User: A lysine on a loop of my target, an SMI1/KNR4 family protein from Pseudomonas, sits between two acidic side chains of an antibody Fv. What holds this interface together?

Target: MQLPDAYVQMLNSADGFSLQNGVILYSSSELVERNKTLEVDKYASAYLAIGDDSGGRSIMLPLAGKGVYLVDQGSMDSDEFKRIGMSLTDWITDGCVI

Starting Fv: VH: EVQLQQSGPELVKPGASVKISCKTSGYTFTDYIMYWVKQSLGKSLEWIGGNDPETGATTYKQFFKGKATLTVDKSSSTAYMELRSLTSEDSAVYYCARPQFTPDETEVFWGQGTSVTVSS VL: DIVMTQSQKFMSTSVGDRVSVTCKSSQNVKKYLAWYQQKPGQSPKALIYSASKRFSGVPDHFTGSGSGTDFTLTISNVQSADLAEYFCQQYSSLPLTFGGGTKLEIK

In silico complex, binder last:
């Protein structure tokens, strides 16, 4: 699995973390299991789940392009993704606002 | 209006290097990944890799690792691709492109292409 | 790497006809497929994304269909301006890969 470059840079700086607003960004050790459990390659293969909001929604990155997206884990349909950040770097710098 | 303006044609000898520029305008350079594509005469398009101008990070198709080097200059909103150790197989038209395939934004822009001819 | 195959390298048609360009992927790419048009001497132009959705400004006579491994670009009421080569491209996984192209000639 080839990962988005911004995410790889984040993992090298901080390998997973959580925030007070409930956002969890997965560590490199969790990433494969979480994407497998959510069946991302089955439902939204052009994206990677990099975290969740601790409330049943996944935080997604596109493999081809930029942006940070939020989706209900029950649907996992890329047509229903809501953009919550312009880039991973901007979104993290802005405090991972959902 | 989005524009991707590439540097002019290159005629070079085997073993040389070239550096192709892709100057952008009409959008925020750091908001999108710049992709590079090779098109040899009579052949399909071949993705070389991508460069994120925000972070400087690059992704390469395996075949092009060691052949191509992707860089950016944020201050001039310009992306670059350097091709090294050129052979006749590197003769092609090279494109920069800015695709975005997401539900909220669906646009693809291409540069006009830069012809590289490697001849002895 | 996902191999994209366009079995027809050349197609010949007449103005007003309906033509279908096919594309097959070596793996399931779901709906993550784009179509490009490249006219002689020009850079590619994006037509279709998500297998069936037109990019802004693309005429209605271009229609994309299919999912999974089998995809079709249909050009209805072919016009002389549709003389071009057409490529499919998957974006389900990296590396991004293109089909071999189909050149549409107009009699």
């Amino acid at each position: 699995m080839q990962l988005p470059d911004a995410y790889v840079q984040m993992l090298n700086s901080a390998d997973g973390f959580s925030l007070q607003n409930g956002v969890i960004l997965y560590s490199s050790s969790e990433l494969v299991e979480r994407n497998k459990t959510l069946e991302v390659d089955k439902y939204a293969s052009a994206y990677l789940a990099i975290g969740d909001d601790s409330g049943g929604r996944s935080i997604m990155l596109p493999l081809a392009g930029k942006g940070v997206y939020l989706v209900d884990q029950g649907s996992m349909d890329s047509d229903e993704f809501k953009r919550i950040g312009m880039s991973l770097t901007d979104w993290i710098t802005d405090g991972c606002v959902i | 209006e989005v524009q991707l303006q590439q540097s002019g044609p290159e005629l070079v000898k085997p073993g040389a290097s070239v550096k192709i520029s892709c100057k952008t305008s009409g959008y925020t350079f750091t908001d999108y990944i710049m992709y590079w594509v090779k098109q040899s005469l009579g052949k399909s398009l071949e993705w070389i890799g991508g460069n994120d101008p925000e972070t400087g990070a690059t992704t390469y198709k395996q075949f092009f690792k060691g052949k191509a080097t992707l860089t950016v200059d944020k201050s001039s909103s310009t992306a670059y691709m350097e091709l090294r150790s050129l052979t006749s197989e590197d003769s092609a038209v090279y494109y920069c492109a800015r695709p975005q395939f997401t539900p909220d934004e669906t646009e693809v822009f291409w540069g006009q292409g830069t012809s590289v001819t490697v001849s002895s | 790497d996902i191999v994209m195959t366009q079995s027809q390298k050349f197609m010949s048609t007449s103005v007003g006809d309906r033509v279908s360009v096919t594309c097959k992927s070596s793996q399931n790419v779901k709906k993550y497929l784009a179509w490009y048009q490249q006219k002689p001497g020009q850079s590619p132009k994006a037509l279709i994304y998500s297998a069936s959705k037109r990019f802004s400004g693309v005429p209605d006579h271009f229609t994309g269909s299919g999912s999974g491994t089998d995809f079709t670009l249909t050009i209805s009421n072919v016009q002389s301006a549709d003389l071009a080569e057409y490529f499919c491209q998957q974006y389900s996984s990296l590396p991004l890969t293109f089909g071999g192209g189909t050149k549409l000639e107009i009699k």

Reply: All structures and outcomes here are computed predictions, with no binding measurements behind them. That lysine, K66, forms salt bridges with H:D52 and H:E54. CDR-H3 lies against Y69 and R83, while light-chain lysines meet D77 and D79. H: and L: mark the antibody chains, numbered sequentially; target residues have no prefix.

User: What does H:E54T with H:F101A do? H:E54 also hydrogen-bonds to S87, close to the like-charged D90, and H:F101 grazes Y47 and A64.

Reply: The variant is a far poorer predicted binder, with no reliable pose. Losing the K66 salt bridge may outweigh any relief near D90, but removing the phenylalanine could also reshape CDR-H3.

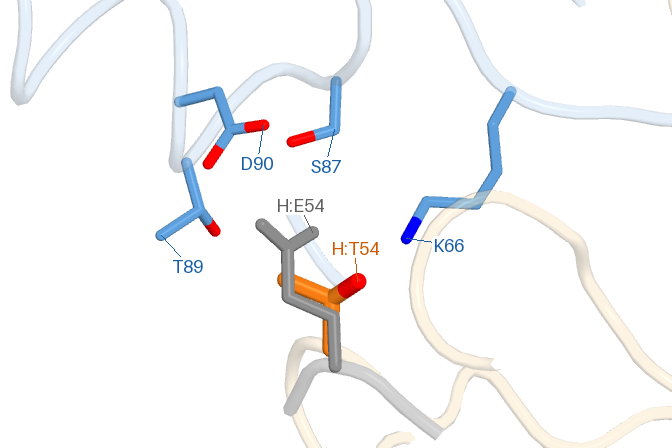
H:E54T laid onto the starting pose near K66, S87 and D90, with old side chains gray, new ones orange and target residues blue. Here and below, any dashes link polar atoms that lie close in one sampled model; some don't hold up in repeat predictions, and the text doesn't count them.

User: And H:T58A with L:F55I? H:T58 in CDR-H2 brushes D5; L:F55 in CDR-L2 has no steady target contact.

Reply: This gives a better predicted binder and becomes the parent, the design that further mutations build on. Neither position gains contacts, but H:Y35 now packs against A64 and hydrogen-bonds to its backbone, suggesting an indirect effect.

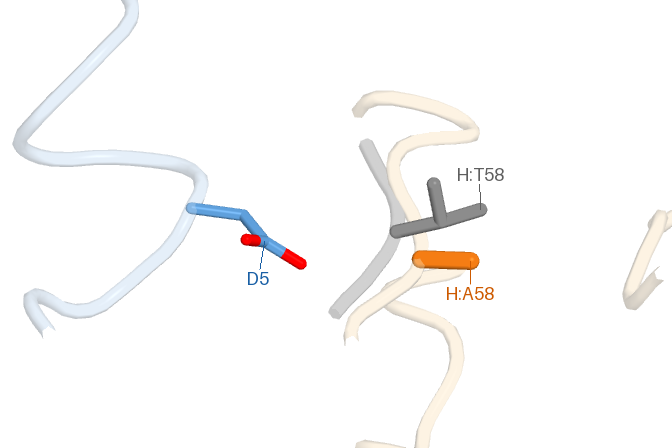
H:T58A beside D5.

User: What about H:Y32N with L:S92T? H:Y32 skims K66, and L:S92 hydrogen-bonds to S45.

Reply: Predicted binding is much poorer, and no dependable pose emerges. Threonine's extra methyl might crowd S45, or CDR-H1 might need the aromatic ring for support.

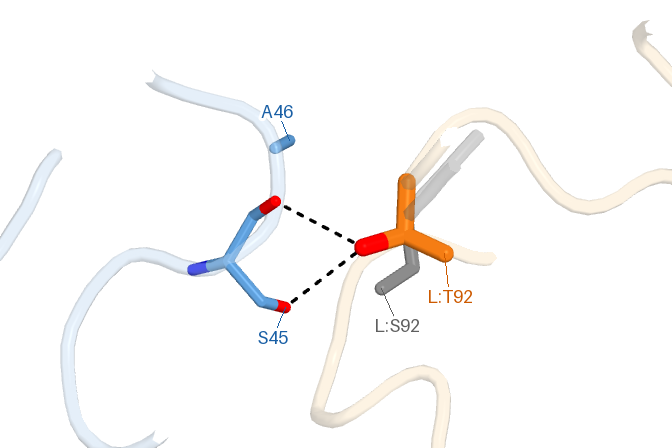
L:S92T beside S45 and A46.

User: Take H:D104Y with L:K31I. H:D104 packs against Y69 and R83, hydrogen-bonding to the first and salt-bridging the second. L:K31 pairs with D77 and D79 and hydrogen-bonds to S78.

Reply: The result is a much poorer predicted binder, without a credible pose. Both mutations remove a charge that complements the target, a likely cost, though their shares are unknown.

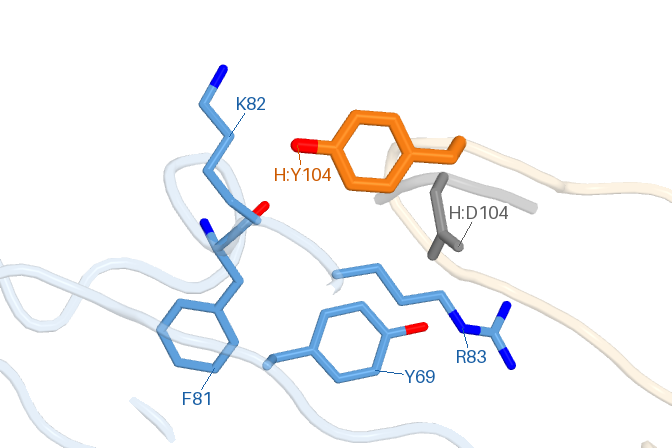
H:D104Y laid onto the parent's pose near Y69 and R83.

User: Suppose H:D104G instead, with L:L94K, where the leucine rests on Q2?

Reply: That is a poorer predicted binder. Glycine makes no steady contact, and the lysine only grazes Q2, L63 and A64. Both replacements of H:D104 fit a need for its carboxylate, although neither comes alone.

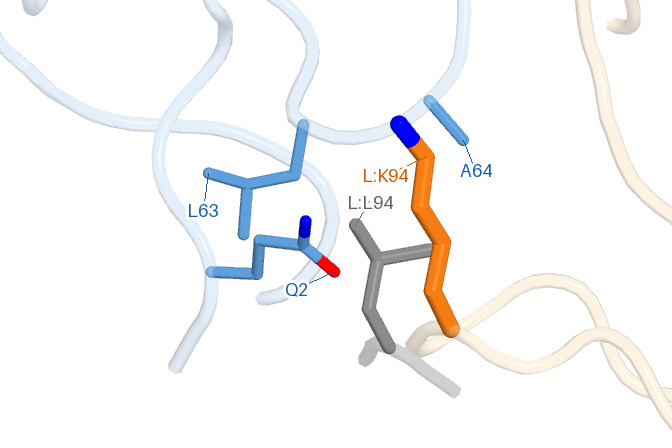
L:L94K near Q2, L63 and A64.

User: How does L:K30N fare? This CDR-L1 lysine packs against K42 and hydrogen-bonds to the D41 backbone.

Reply: It makes a better predicted binder and is carried forward. Asparagine hydrogen-bonds to the K42 backbone. A short, neutral amide probably suits this spot because it keeps a polar contact without setting one positive charge beside another.

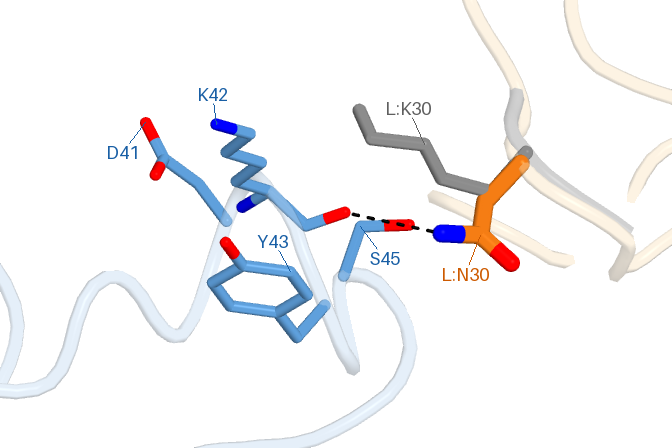
L:K30N beside D41 and K42.

User: In CDR-H3, what about H:Q100E with H:P103R? H:Q100 hydrogen-bonds to the K66 backbone; H:P103 lightly touches Y47, Y69, S78 and F81.

Reply: The pair yields a far poorer predicted binder. Glutamate only brushes Y69, while arginine reaches D79 and hydrogen-bonds to its backbone. H:D104 loses its hydrogen bond to Y69, and packing fades between H:T102 and P62 and between H:Y35 and A64, so the loop seems to shift.

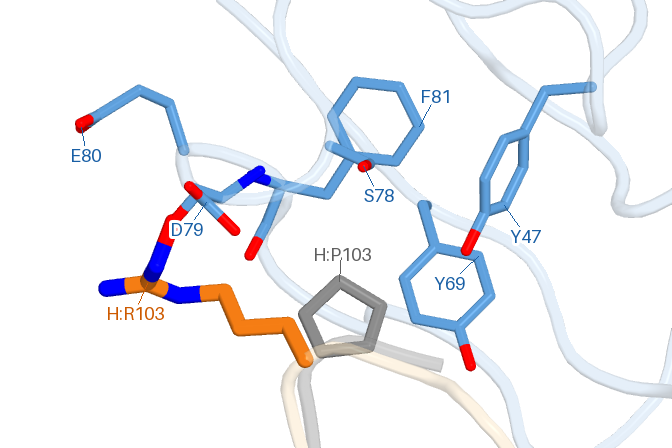
H:P103R among Y47, Y69, S78, D79 and F81.

User: And H:I33T with H:P99M? H:I33 lies against G65 and K66; H:P99 has no steady target contact.

Reply: This variant is a better predicted binder, so it becomes the parent. Threonine touches G65 and K66 only lightly, methionine makes no steady contact, and H:E54 stops packing against T89. The contacts don't explain the gain or say which mutation brings it.

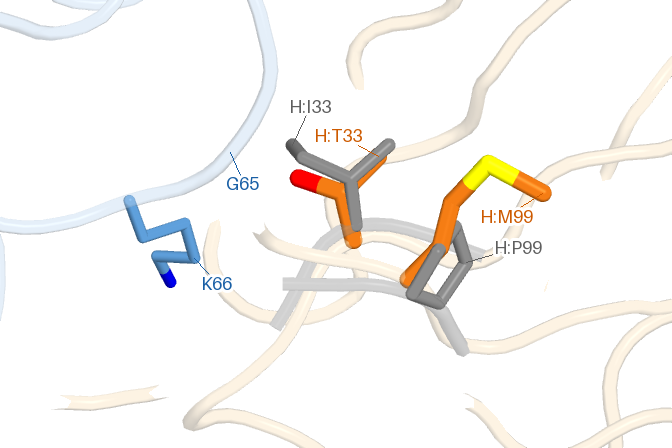
H:I33T and H:P99M, with G65 and K66.

User: What happens with H:T102P and L:Y91W? H:T102 packs against Y47, P62 and Y69 and hydrogen-bonds to Y69. L:Y91 grazes A46.

Reply: Predicted binding is poorer. Proline's backbone hydrogen-bonds to Y47, tryptophan packs against A46, and H:T59 settles against Q2. However, H:T102's former contacts disappear, along with the H:E105 salt bridge to R83 and the H:T59 hydrogen bond to D5. The new packing apparently cannot repay those losses.

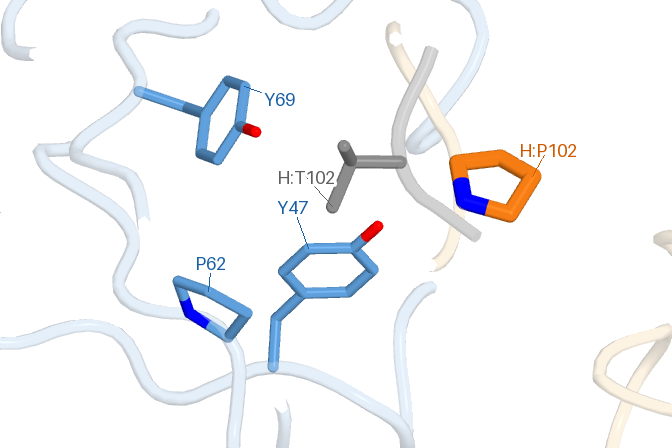
H:T102P near Y47, P62 and Y69.

User: How about H:T59I with L:S93G? H:T59 hydrogen-bonds to D5, and L:S93 brushes L63.

Reply: The variant is a comparable predicted binder, and the parent stays. Isoleucine only skims D5, while glycine still brushes L63. That hydrogen bond looks dispensable, unless the glycine offsets its loss.

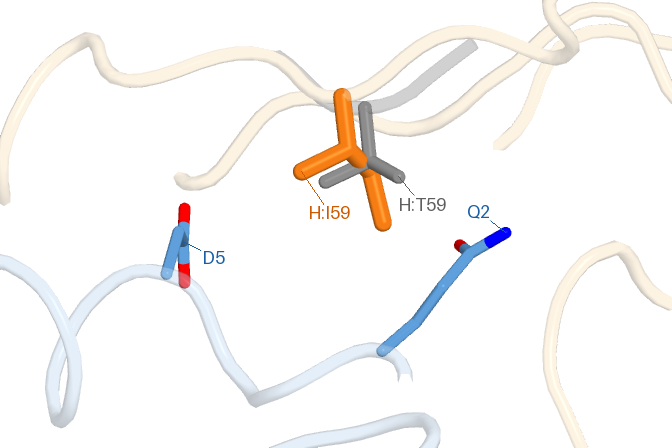
H:T59I near Q2 and D5.

User: Consider H:Y32V with L:Y32F. The heavy-chain tyrosine grazes K66; the light-chain one lies along A44 to Y47 and S78, hydrogen-bonding to S78.

Reply: Together they make a poorer predicted binder. Valine still grazes K66, and phenylalanine keeps the packing but has no hydroxyl for S78. That lost bond is a plausible cause, though both variants replacing H:Y32 do worse, so its ring may matter too.

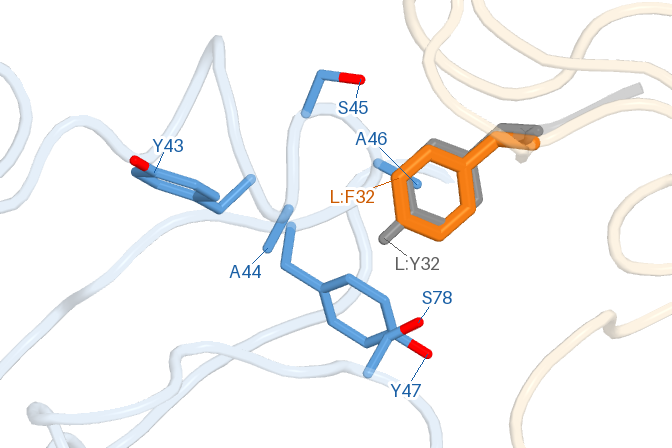
L:Y32F against A44, S45, A46, Y47 and S78.

User: And H:D31G with H:P103F? In this parent, H:D31 packs against M86, and H:P103 against Y69 and S78.

Reply: It is a far poorer predicted binder, lacking a trustworthy pose. Phenylalanine may not preserve the turn that proline sets, and glycine gives up the side chain that meets M86.

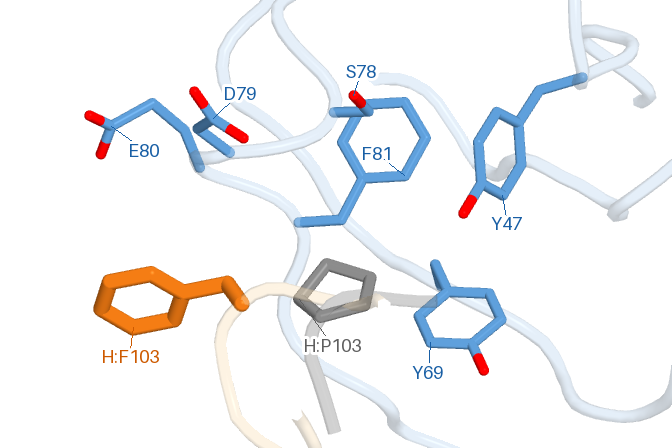
H:P103F among Y47, Y69, S78 and F81.

User: What does H:T33A do alone, given the threonine's light contact with G65 and K66?

Reply: Alanine gives a poorer predicted binder. It packs against G65, H:E54 regains T89, and the H:Y60 backbone hydrogen-bonds to Q2, so added contacts don't account for the result. Threonine may offer a useful intermediate size or polarity between alanine and isoleucine.

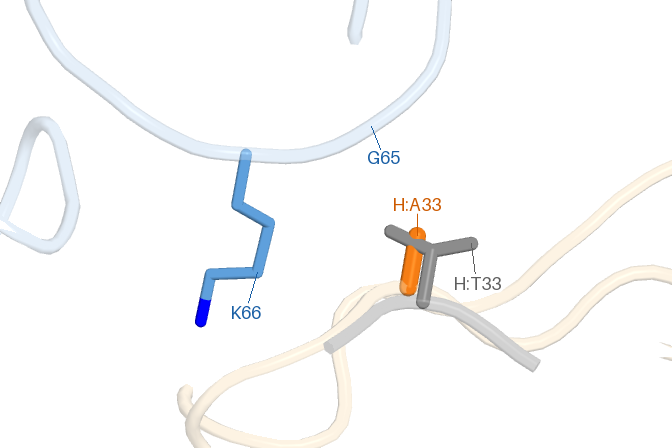
H:T33A beside G65 and K66.

User: In CDR-H2, what about H:D52T with H:A57G? H:D52 packs against and salt-bridges K66, while H:A57 rests on D5.

Reply: This too is a poorer predicted binder. The new threonine packs against D5 and hydrogen-bonds to it, and glycine grazes D5 and Q9. H:T55 gains hydrogen bonds to both, while H:T59 loses its bond to D5. These neutral contacts seem a poor exchange for charge pairing with K66.

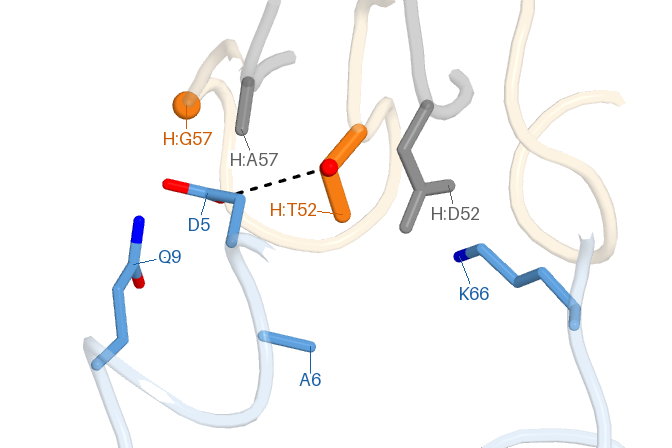
H:D52T and H:A57G near D5, Q9 and K66.

User: Then H:Y35Q with L:K53R? H:Y35 packs against A64 and hydrogen-bonds to the G65 backbone; L:K53 salt-bridges D79.

Reply: The prediction is for a poorer binder. Glutamine has no steady contact, probably lacking tyrosine's reach, and arginine merely brushes D79 despite keeping the charge. Either loss could be responsible.

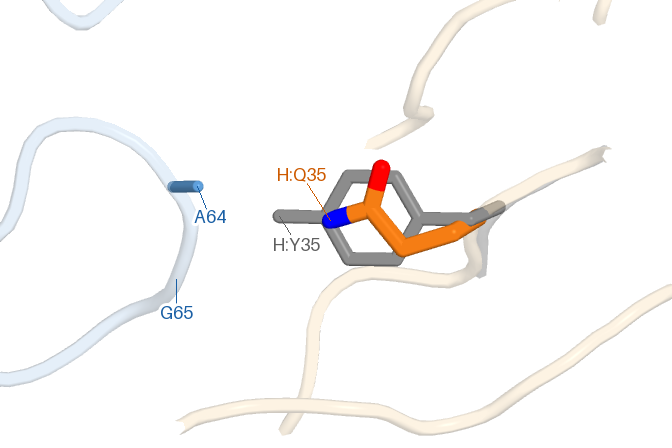
H:Y35Q near A64 and G65.

User: And H:P103S by itself, replacing the proline that rests on Y69 and S78?

Reply: It produces a far poorer predicted binder. Serine only skims Y47 and F81, and neighboring H:D104 loses its hold on both Y69 and R83. Since small serine fares badly, as do the variants with bulky arginine and phenylalanine, size alone is an unlikely explanation. Proline's rigid ring probably shapes the loop and aims H:D104.

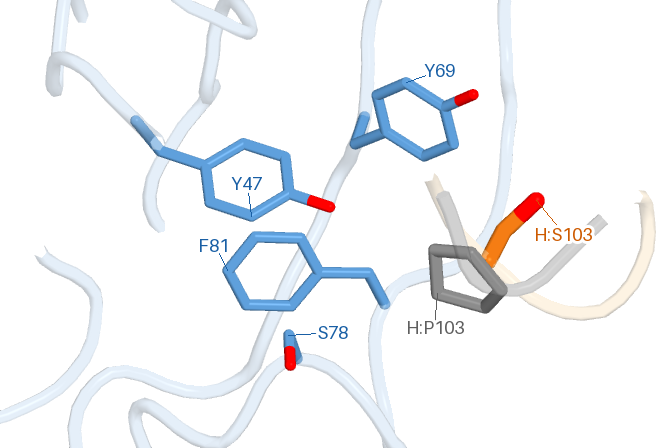
H:P103S among Y47, Y69, S78 and F81.

User: Which design comes out best?

Reply: The one carrying H:I33T, H:T58A, H:P99M, L:K30N and L:F55I. It is a far better predicted binder than the starting Fv, though its modelled interface is only moderately certain.

Final Fv: VH: EVQLQQSGPELVKPGASVKISCKTSGYTFTDYTMYWVKQSLGKSLEWIGGNDPETGAATYKQFFKGKATLTVDKSSSTAYMELRSLTSEDSAVYYCARMQFTPDETEVFWGQGTSVTVSS VL: DIVMTQSQKFMSTSVGDRVSVTCKSSQNVNKYLAWYQQKPGQSPKALIYSASKRISGVPDHFTGSGSGTDFTLTISNVQSADLAEYFCQQYSSLPLTFGGGTKLEIK

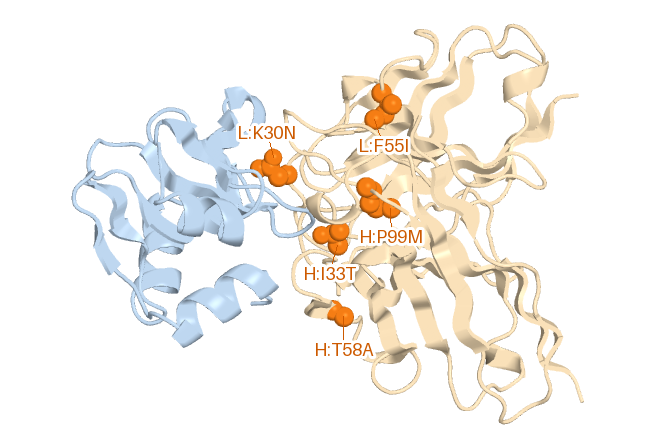
The final complex, with the target pale blue, the binder pale orange and side chains that differ from the start as orange spheres.

User: So what does this target want from a binder?

Reply: The predictions favor matched charges: acids at H:52 and H:54 around K66, acids at H:104 and H:105 for R83, and lysines at L:31 and L:53 facing the D77 and D79 patch. They favor tyrosines that both pack and hydrogen-bond, at H:35 against A64 and G65 and at L:32 against A44 to Y47 and S78, plus threonine at H:102 for Y69. Most of this rests on paired mutations.

Single mutations give firmer support for proline at H:103, threonine over alanine at H:33, and neutral asparagine at L:30. The predictions argue against a positive charge beside K42, disturbing the CDR-H3 turn, or trading salt bridges for extra neutral contacts.